# Exploring a minibinder for an MmcQ/YjbR family protein

The target is an MmcQ/YjbR family DNA-binding protein from Bacteroidota.

Target sequence: MTYEAFKLHALRLPHAWPDFPFNSHTLAVKVGAKVFALTDSLTFDFINLKCKPETSLVLQAKYEGIKPAFHMNKKHWISVYINAGISDALIVSLMQDSYSLVYSTIPKKDISGLQQDSRTLKI

Starting binder: EEERLREELRRRFRRVFRRYRLSDEDFEDIFDVGFAAMYFEMRNRGLDIDDEEPDAPLPEYMRQFFRWMQAMIEELRAASQ

Here is the predicted structure of the unmutated complex.
Amino acid sequence: MTYEAFKLHALRLPHAWPDFPFNSHTLAVKVGAKVFALTDSLTFDFINLKCKPETSLVLQAKYEGIKPAFHMNKKHWISVYINAGISDALIVSLMQDSYSLVYSTIPKKDISGLQQDSRTLKI
Amino acid sequence: EEERLREELRRRFRRVFRRYRLSDEDFEDIFDVGFAAMYFEMRNRGLDIDDEEPDAPLPEYMRQFFRWMQAMIEELRAASQ
Repeated sequence: MTYEAFKLHALRLPHAWPDFPFNSHTLAVKVGAKVFALTDSLTFDFINLKCKPETSLVLQAKYEGIKPAFHMNKKHWISVYINAGISDALIVSLMQDSYSLVYSTIPKKDISGLQQDSRTLKI
Repeated sequence: EEERLREELRRRFRRVFRRYRLSDEDFEDIFDVGFAAMYFEMRNRGLDIDDEEPDAPLPEYMRQFFRWMQAMIEELRAASQ
């Protein structure tokens, strides 16, 4: 999986939009104000994704390239290493799962306020 | 040493942002993302936590972390109106 392919998959999700917390190198993909994917475009060595704790344990046991998230809550986040024998289809599936998990935490009253403004998508 | 910095920043930022009355979950999610992003930026710039700069200005990466958290919190509040 390439960084550009990852961005394409992430930004196609409903209301998904990019944020760069520092410079243009650290990409945080958000729905509303909440982040569901975090990666470093310079190295693109792994993607941090939100994950249920029980699923995280199963994935870490099955895949050497899936580890507890570095610098994040290891109970609720995983690091999925690019080029560690993990299929692109699995990476996309885990990204979609992270999105769904984060989306489910948005209060129903706030869902109608999610932005679809094309100006928000321009960087 | 990373864990010590993480806990120190968590305490300071929780105090600063307490007035926004965030749930513990929302605060921790925003903090976790910002801390990880700060660490990636430090890695990319070759900055080391062990490099002390006692006479240096406030570290830019900590100021960026704080500003990003403030922007995220304000965005979260705007979305709930």

Every structure and outcome here is a computed prediction, with no measurements behind it.

## Trial 1: R6E/V33F/Q64I

In the binder, R6 (helix 1) hydrogen-bonds to target H71's backbone, V33 (helix 2) rests on target V35, L38, M72 and W77, and Q64 (helix 3) touches target F22. How do the replacements fare?

Result: About equally, by prediction. F33 trades target L38 for F22, while E6 and I64 contribute little contact. Gains and losses may cancel.

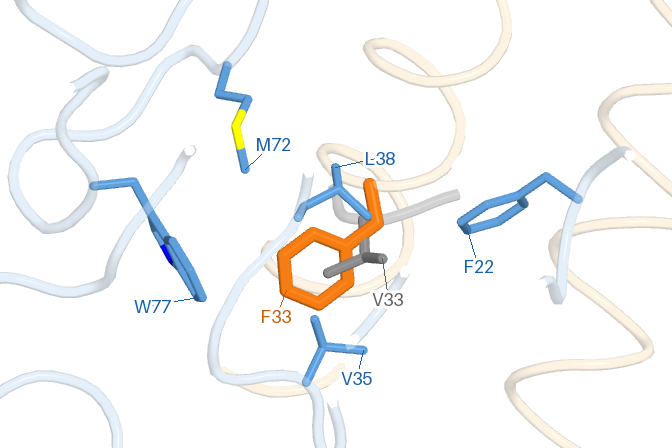
V33F near target F22, V35, L38, M72 and W77, with the old side chain gray, the new one orange and target residues blue. Dashes in these pictures mark polar contacts in a single prediction; only those that persist from model to model count as bonds in the text.

## Trial 2: A37R/R43T/Q64E

On helix 2, A37 sits against target P21 and F22, and R43 forms salt bridges with target D40 and D45. Q64 touches target F22. Would this variant hold more firmly?

Result: No, far less firmly in the model. No reliable arrangement emerges, so crowding at 37 and lost charge pairing at 43 are only possibilities.

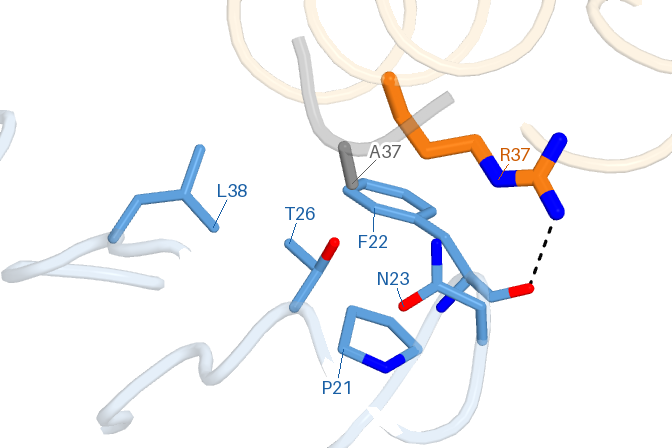
A37R beside target P21, F22, N23, T26 and L38.

## Trial 3: A36V/Q64R/W68Y

A36 (helix 2) contacts target H71 and M72. On helix 3, Q64 touches target F22, and W68 meets target P21 and hydrogen-bonds to target D19. Which way does binding move?

Result: Sharply upward in the prediction, and this becomes the baseline. V36 adds target L38, R64 hydrogen-bonds to target F22's backbone, and Y68 covers target P21 and F22. Binder E25 also pairs with target K50. Snugger packing may help, but no replacement can take sole credit.

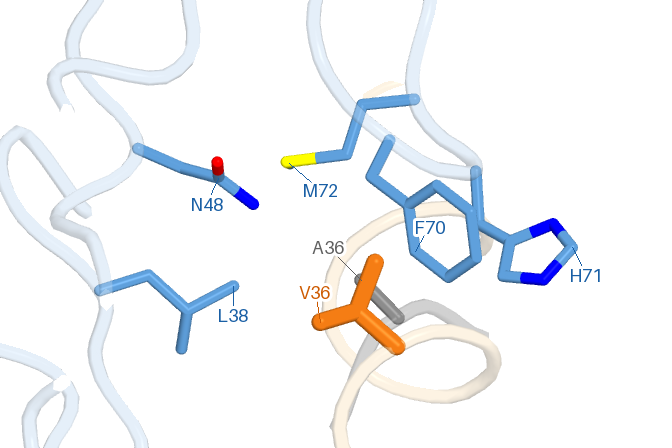
A36V among target L38, N48, F70, H71 and M72.

## Trial 4: V36W/F65Y/S80Q

V36 nestles against target L38, H71 and M72. On helix 3, F65 grazes target F22, and S80 has a backbone hydrogen bond with target K109. Does binding drop?

Result: Yes, predicted binding falls steeply. W36 reaches further, to target T26, T39, D40 and F46; Y65 bonds to target N23; Q80 keeps the backbone bond. Yet binder E25 and D29 lose their bonds to target K50 and W77, suggesting that tryptophan's bulk shifts the helix.

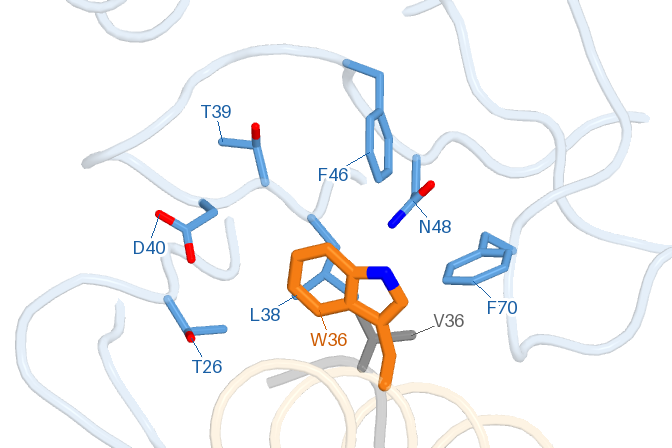
V36W among target T26, L38, T39, D40, F46, N48 and F70.

## Trial 5: R6P/D29K/A37Y

R6 lies near the similarly charged target K74. D29 (helix 2) bonds to target K50 and W77, and A37 touches target F22 and T26. How does this variant compare?

Result: It is predicted to fare far worse, and no dependable complex forms. Proline could disrupt helix 1, lysine could repel target K50, and tyrosine may not fit.

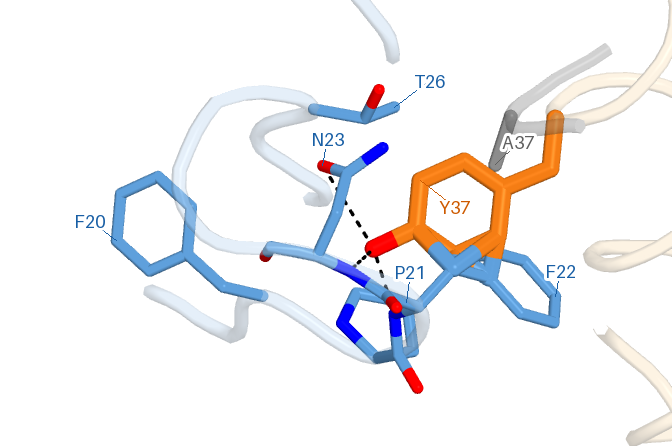
A37Y beside target F20, P21, F22, N23 and T26.

## Trial 6: R6A/N44Q/F65W

R6 neighbours target K74, N44 (helix 2) hydrogen-bonds to target D40 and touches target L42, and F65 brushes target F22. Would the grip tighten?

Result: No, the modelled grip weakens. A6 has no lasting contact, and W65 gains none. Q44 bonds to target H25 instead of D40, perhaps because the longer amide overshoots.

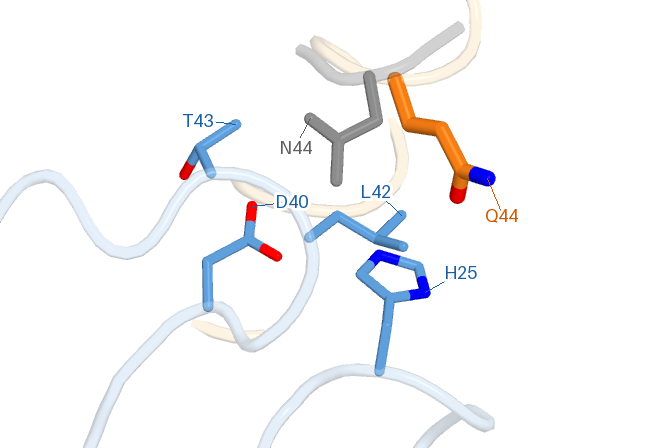
N44Q near target H25, D40, L42 and T43.

## Trial 7: G34E/E41D/R64L

On helix 2, G34 skims target F22 and E41 hydrogen-bonds to target N23. R64 lies on target F22 and bonds to its backbone. Where does binding go?

Result: Predicted binding stays flat. D41 and L64 touch target F22 without their predecessors' hydrogen bonds. E34 meets target P21 and bonds to target F22's backbone, possibly compensating.

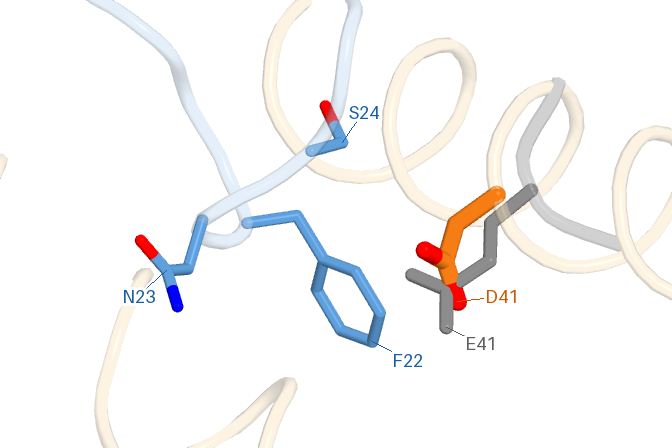
E41D near target F22, N23 and S24.

## Trial 8: R6K/E41D/R64G

R6 is close to target K74, E41 bonds to target N23, and R64 engages target F22. Does binding decline?

Result: No, it stays level in the model. K6 bonds to target H71's backbone, D41 retains target N23, and G64 hardly reaches target F22. Arginine at 64 therefore looks dispensable.

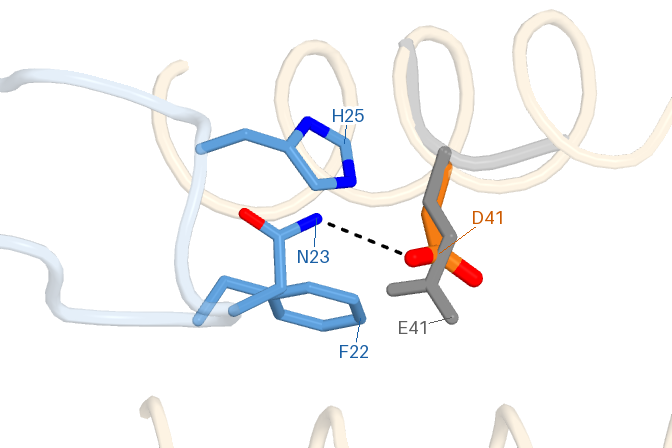
E41D beside target F22, N23 and H25.

## Trial 9: D32H/F40Y/R64Q

On helix 2, D32 touches target M72 and bonds to target N73's backbone, while F40 lies against target T26, T39, D40 and F46. R64 engages target F22. How do the replacements fare?

Result: Worse, by prediction. Y40 keeps its packing and bonds to target N48, and Q64 preserves arginine's contacts. H32 loses the backbone bond, which may be the cost, though burying Y40's hydroxyl could also hurt.

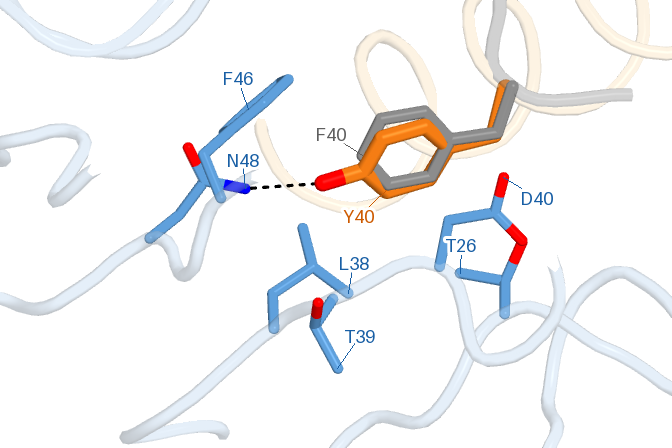
F40Y among target T26, L38, T39, D40, F46 and N48.

## Trial 10: E25D/D29E/R64W

E25 and D29, both on helix 2, pair with target K50, and D29 also hydrogen-bonds to target W77. R64 engages target F22. Would this variant hold more firmly?

Result: No, the computed hold is far weaker. D25 loses its salt bridge, E29 keeps its own but loses target W77, and W64 touches target F22 without a hydrogen bond. The acids keep their charges, so their reach may matter.

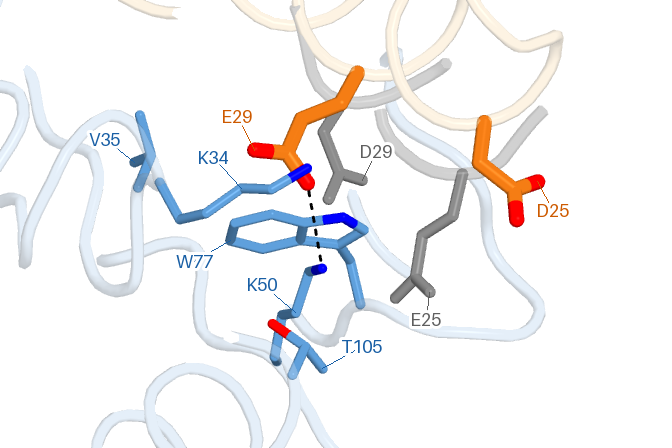
D29E and E25D near target K34, V35, K50, W77 and T105.

## Trial 11: E28S/F65L/A79Q

E28 (helix 2) has no lasting target contact, F65 grazes target F22, and A79 (helix 3) only brushes target A33 and D110. Which way does binding move?

Result: Upward in the prediction, making this the new baseline. S28 and L65 add no contacts. Q79 settles against target G32, A33 and D110 and hydrogen-bonds to A33's backbone, while binder E3 pairs with target K74. Glutamine's reach is a plausible but unisolated cause.

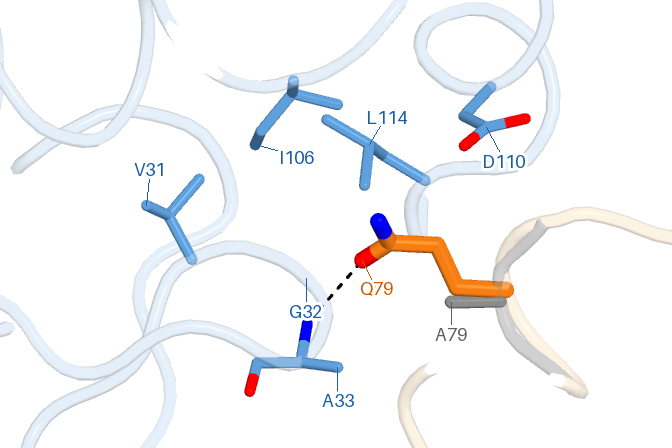
A79Q among target V31, G32, A33, I106, D110 and L114.

## Trial 12: E25Q/E41F/M72Q

E25 pairs with target K50, E41 bonds to target N23, and binder M72 (helix 3) leans on target K30. Does binding drop?

Result: No, predicted binding stays level. Q25 gives up the salt bridge, F41 rests on target F22 and S24, and Q72 hydrogen-bonds to target K30. The bridge from 25 seems expendable, or else is compensated.

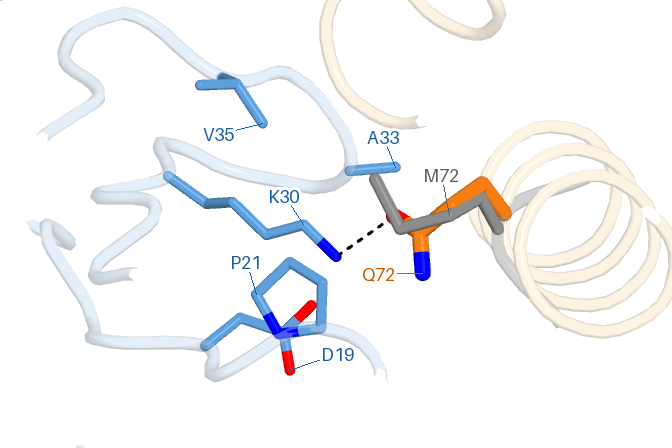
M72Q near target D19, P21, K30, A33 and V35.

## Trial 13: F40V/E41M/L65V

F40 spans target T26, T39, D40 and F46, E41 bonds to target N23, and L65 skims target F22. How does this variant compare?

Result: It fares far worse in the model. V40 retains only target D40, M41 touches target F22, and V65 loses contact. Since 41 has accepted varied side chains, the missing ring at 40 is the likelier problem.

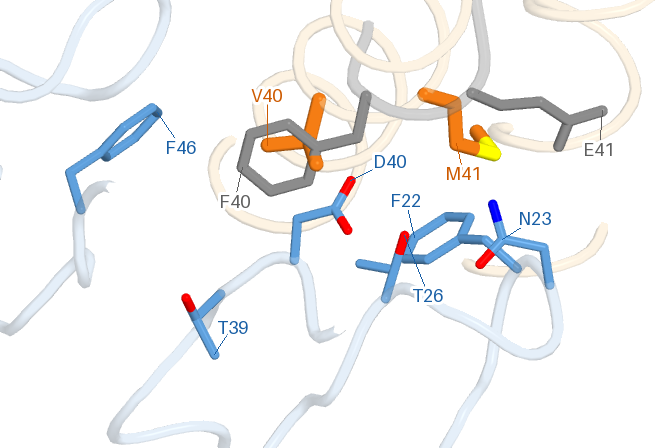
F40V and E41M near target F22, N23, T26, T39, D40 and F46.

## Trial 14: G34M/N44M/L76M

G34 skims target F22, N44 bonds to target D40, and L76 (helix 3) rests on target A33 and K34. Would the grip tighten?

Result: No, it is predicted to loosen greatly. M34 meets target F22 and M76 keeps leucine's partners, though binder Q79 slips off target D110. M44 touches target H25 and L42 but cannot replace the bond to D40, a loss that may matter, as in trial 6.

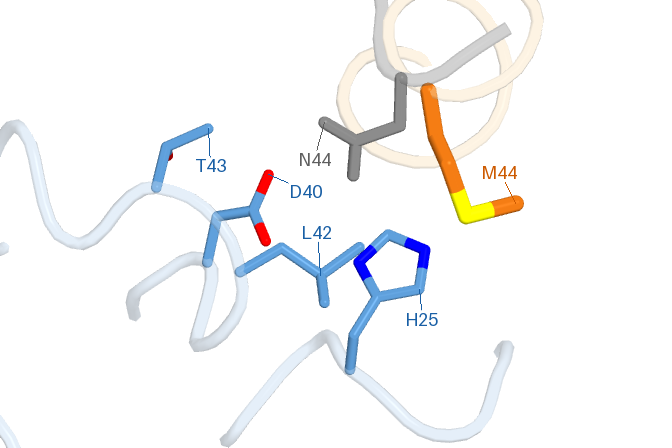
N44M near target H25, D40, L42 and T43.

## Trial 15: D32N/Y39W/Y68R

D32 bonds to target N73's backbone, Y39 (helix 2) lies against target F70 and H71, and Y68 covers target P21 and F22. Where does binding go?

Result: Steeply downward, by prediction. W39 and R68 keep their packing and add hydrogen bonds to target H71 and P21, respectively. N32 loses its backbone bond, as H32 did, but the contacts hardly explain so large a fall.

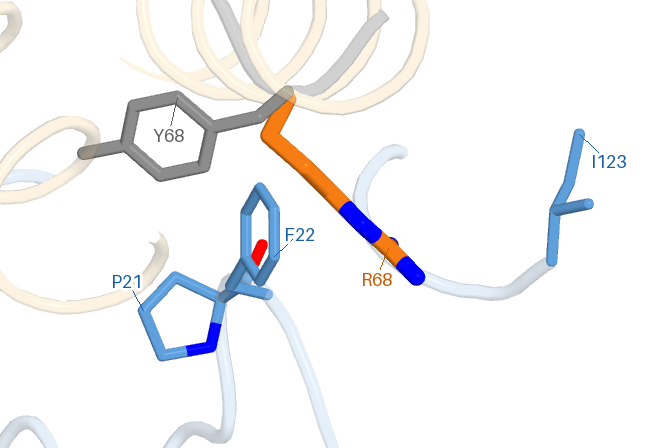
Y68R near target P21, F22 and I123.

## Trial 16: E41D/A56R/S80N

E41 bonds to target N23, A56 sits in a loop without lasting target contact, and S80 bonds to target K109 and D110. Does binding decline?

Result: No, computed binding holds level. D41 keeps target N23 and adds F22, R56 stays unengaged, and N80 loses only target D110. These positions appear forgiving.

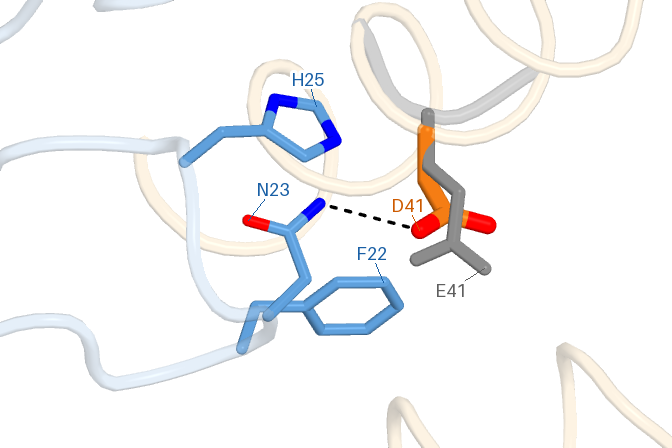
E41D alongside target F22, N23 and H25.

## Trial 17: D29E/A37L/E75N

D29 bonds to target K50 and W77, and A37 touches target F22 and T26. E75 (helix 3) pairs with target K30 and rests on target W17 and A33, near the acidic target D19. How do the replacements fare?

Result: Far worse, by prediction. E29 again loses the hydrogen bond to target W77, and N75 loses the salt bridge and most packing. L37 adds target P21 and L38, but binder F40 leaves target T26, hinting at crowding.

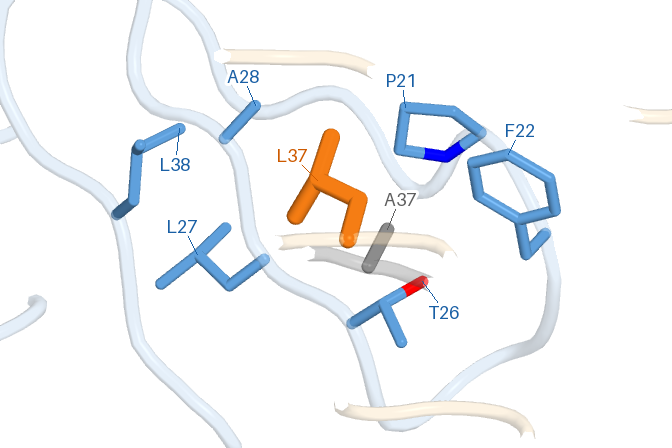
A37L among target P21, F22, T26, L27, A28 and L38.

## What this target wants

The best design comes from trial 11 and carries E28S/A36V/Q64R/F65L/W68Y/A79Q. It is predicted to bind far better than the start, with a confidently modelled interface.

Final binder: EEERLREELRRRFRRVFRRYRLSDEDFSDIFDVGFVAMYFEMRNRGLDIDDEEPDAPLPEYMRRLFRYMQAMIEELRAQSQ

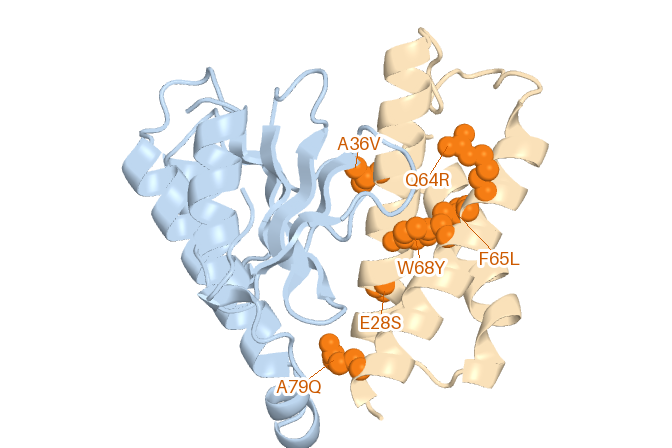
The final complex, with the target pale blue, the binder pale orange and side chains that differ from the start as orange spheres.

Because replacements always come in groups, each preference is an inference. Along binder helix 2, the predictions favor a close hydrophobic fit: valine at 36 against target L38, H71 and M72, alanine at 37 beside target F22, and phenylalanine at 40 against target F46. Around these, they favor aspartate at 29 for target K50 and W77, aspartate at 32 for target N73's backbone, arginine at 43 for target D40 and D45, and asparagine at 44 for target D40.

On helix 3, they favor tyrosine at 68 over target P21 and F22, glutamate at 75 opposite target K30, and glutamine at 79 reaching target A33's backbone. Binder positions 6, 41 and 64 accept several side chains.

The predictions argue against tryptophan at 36, bulk at 37, a small residue at 40, and altering the reach or charge of the polar anchors. Extra contacts alone are a poor guide, since several variants gain them and still lose predicted binding.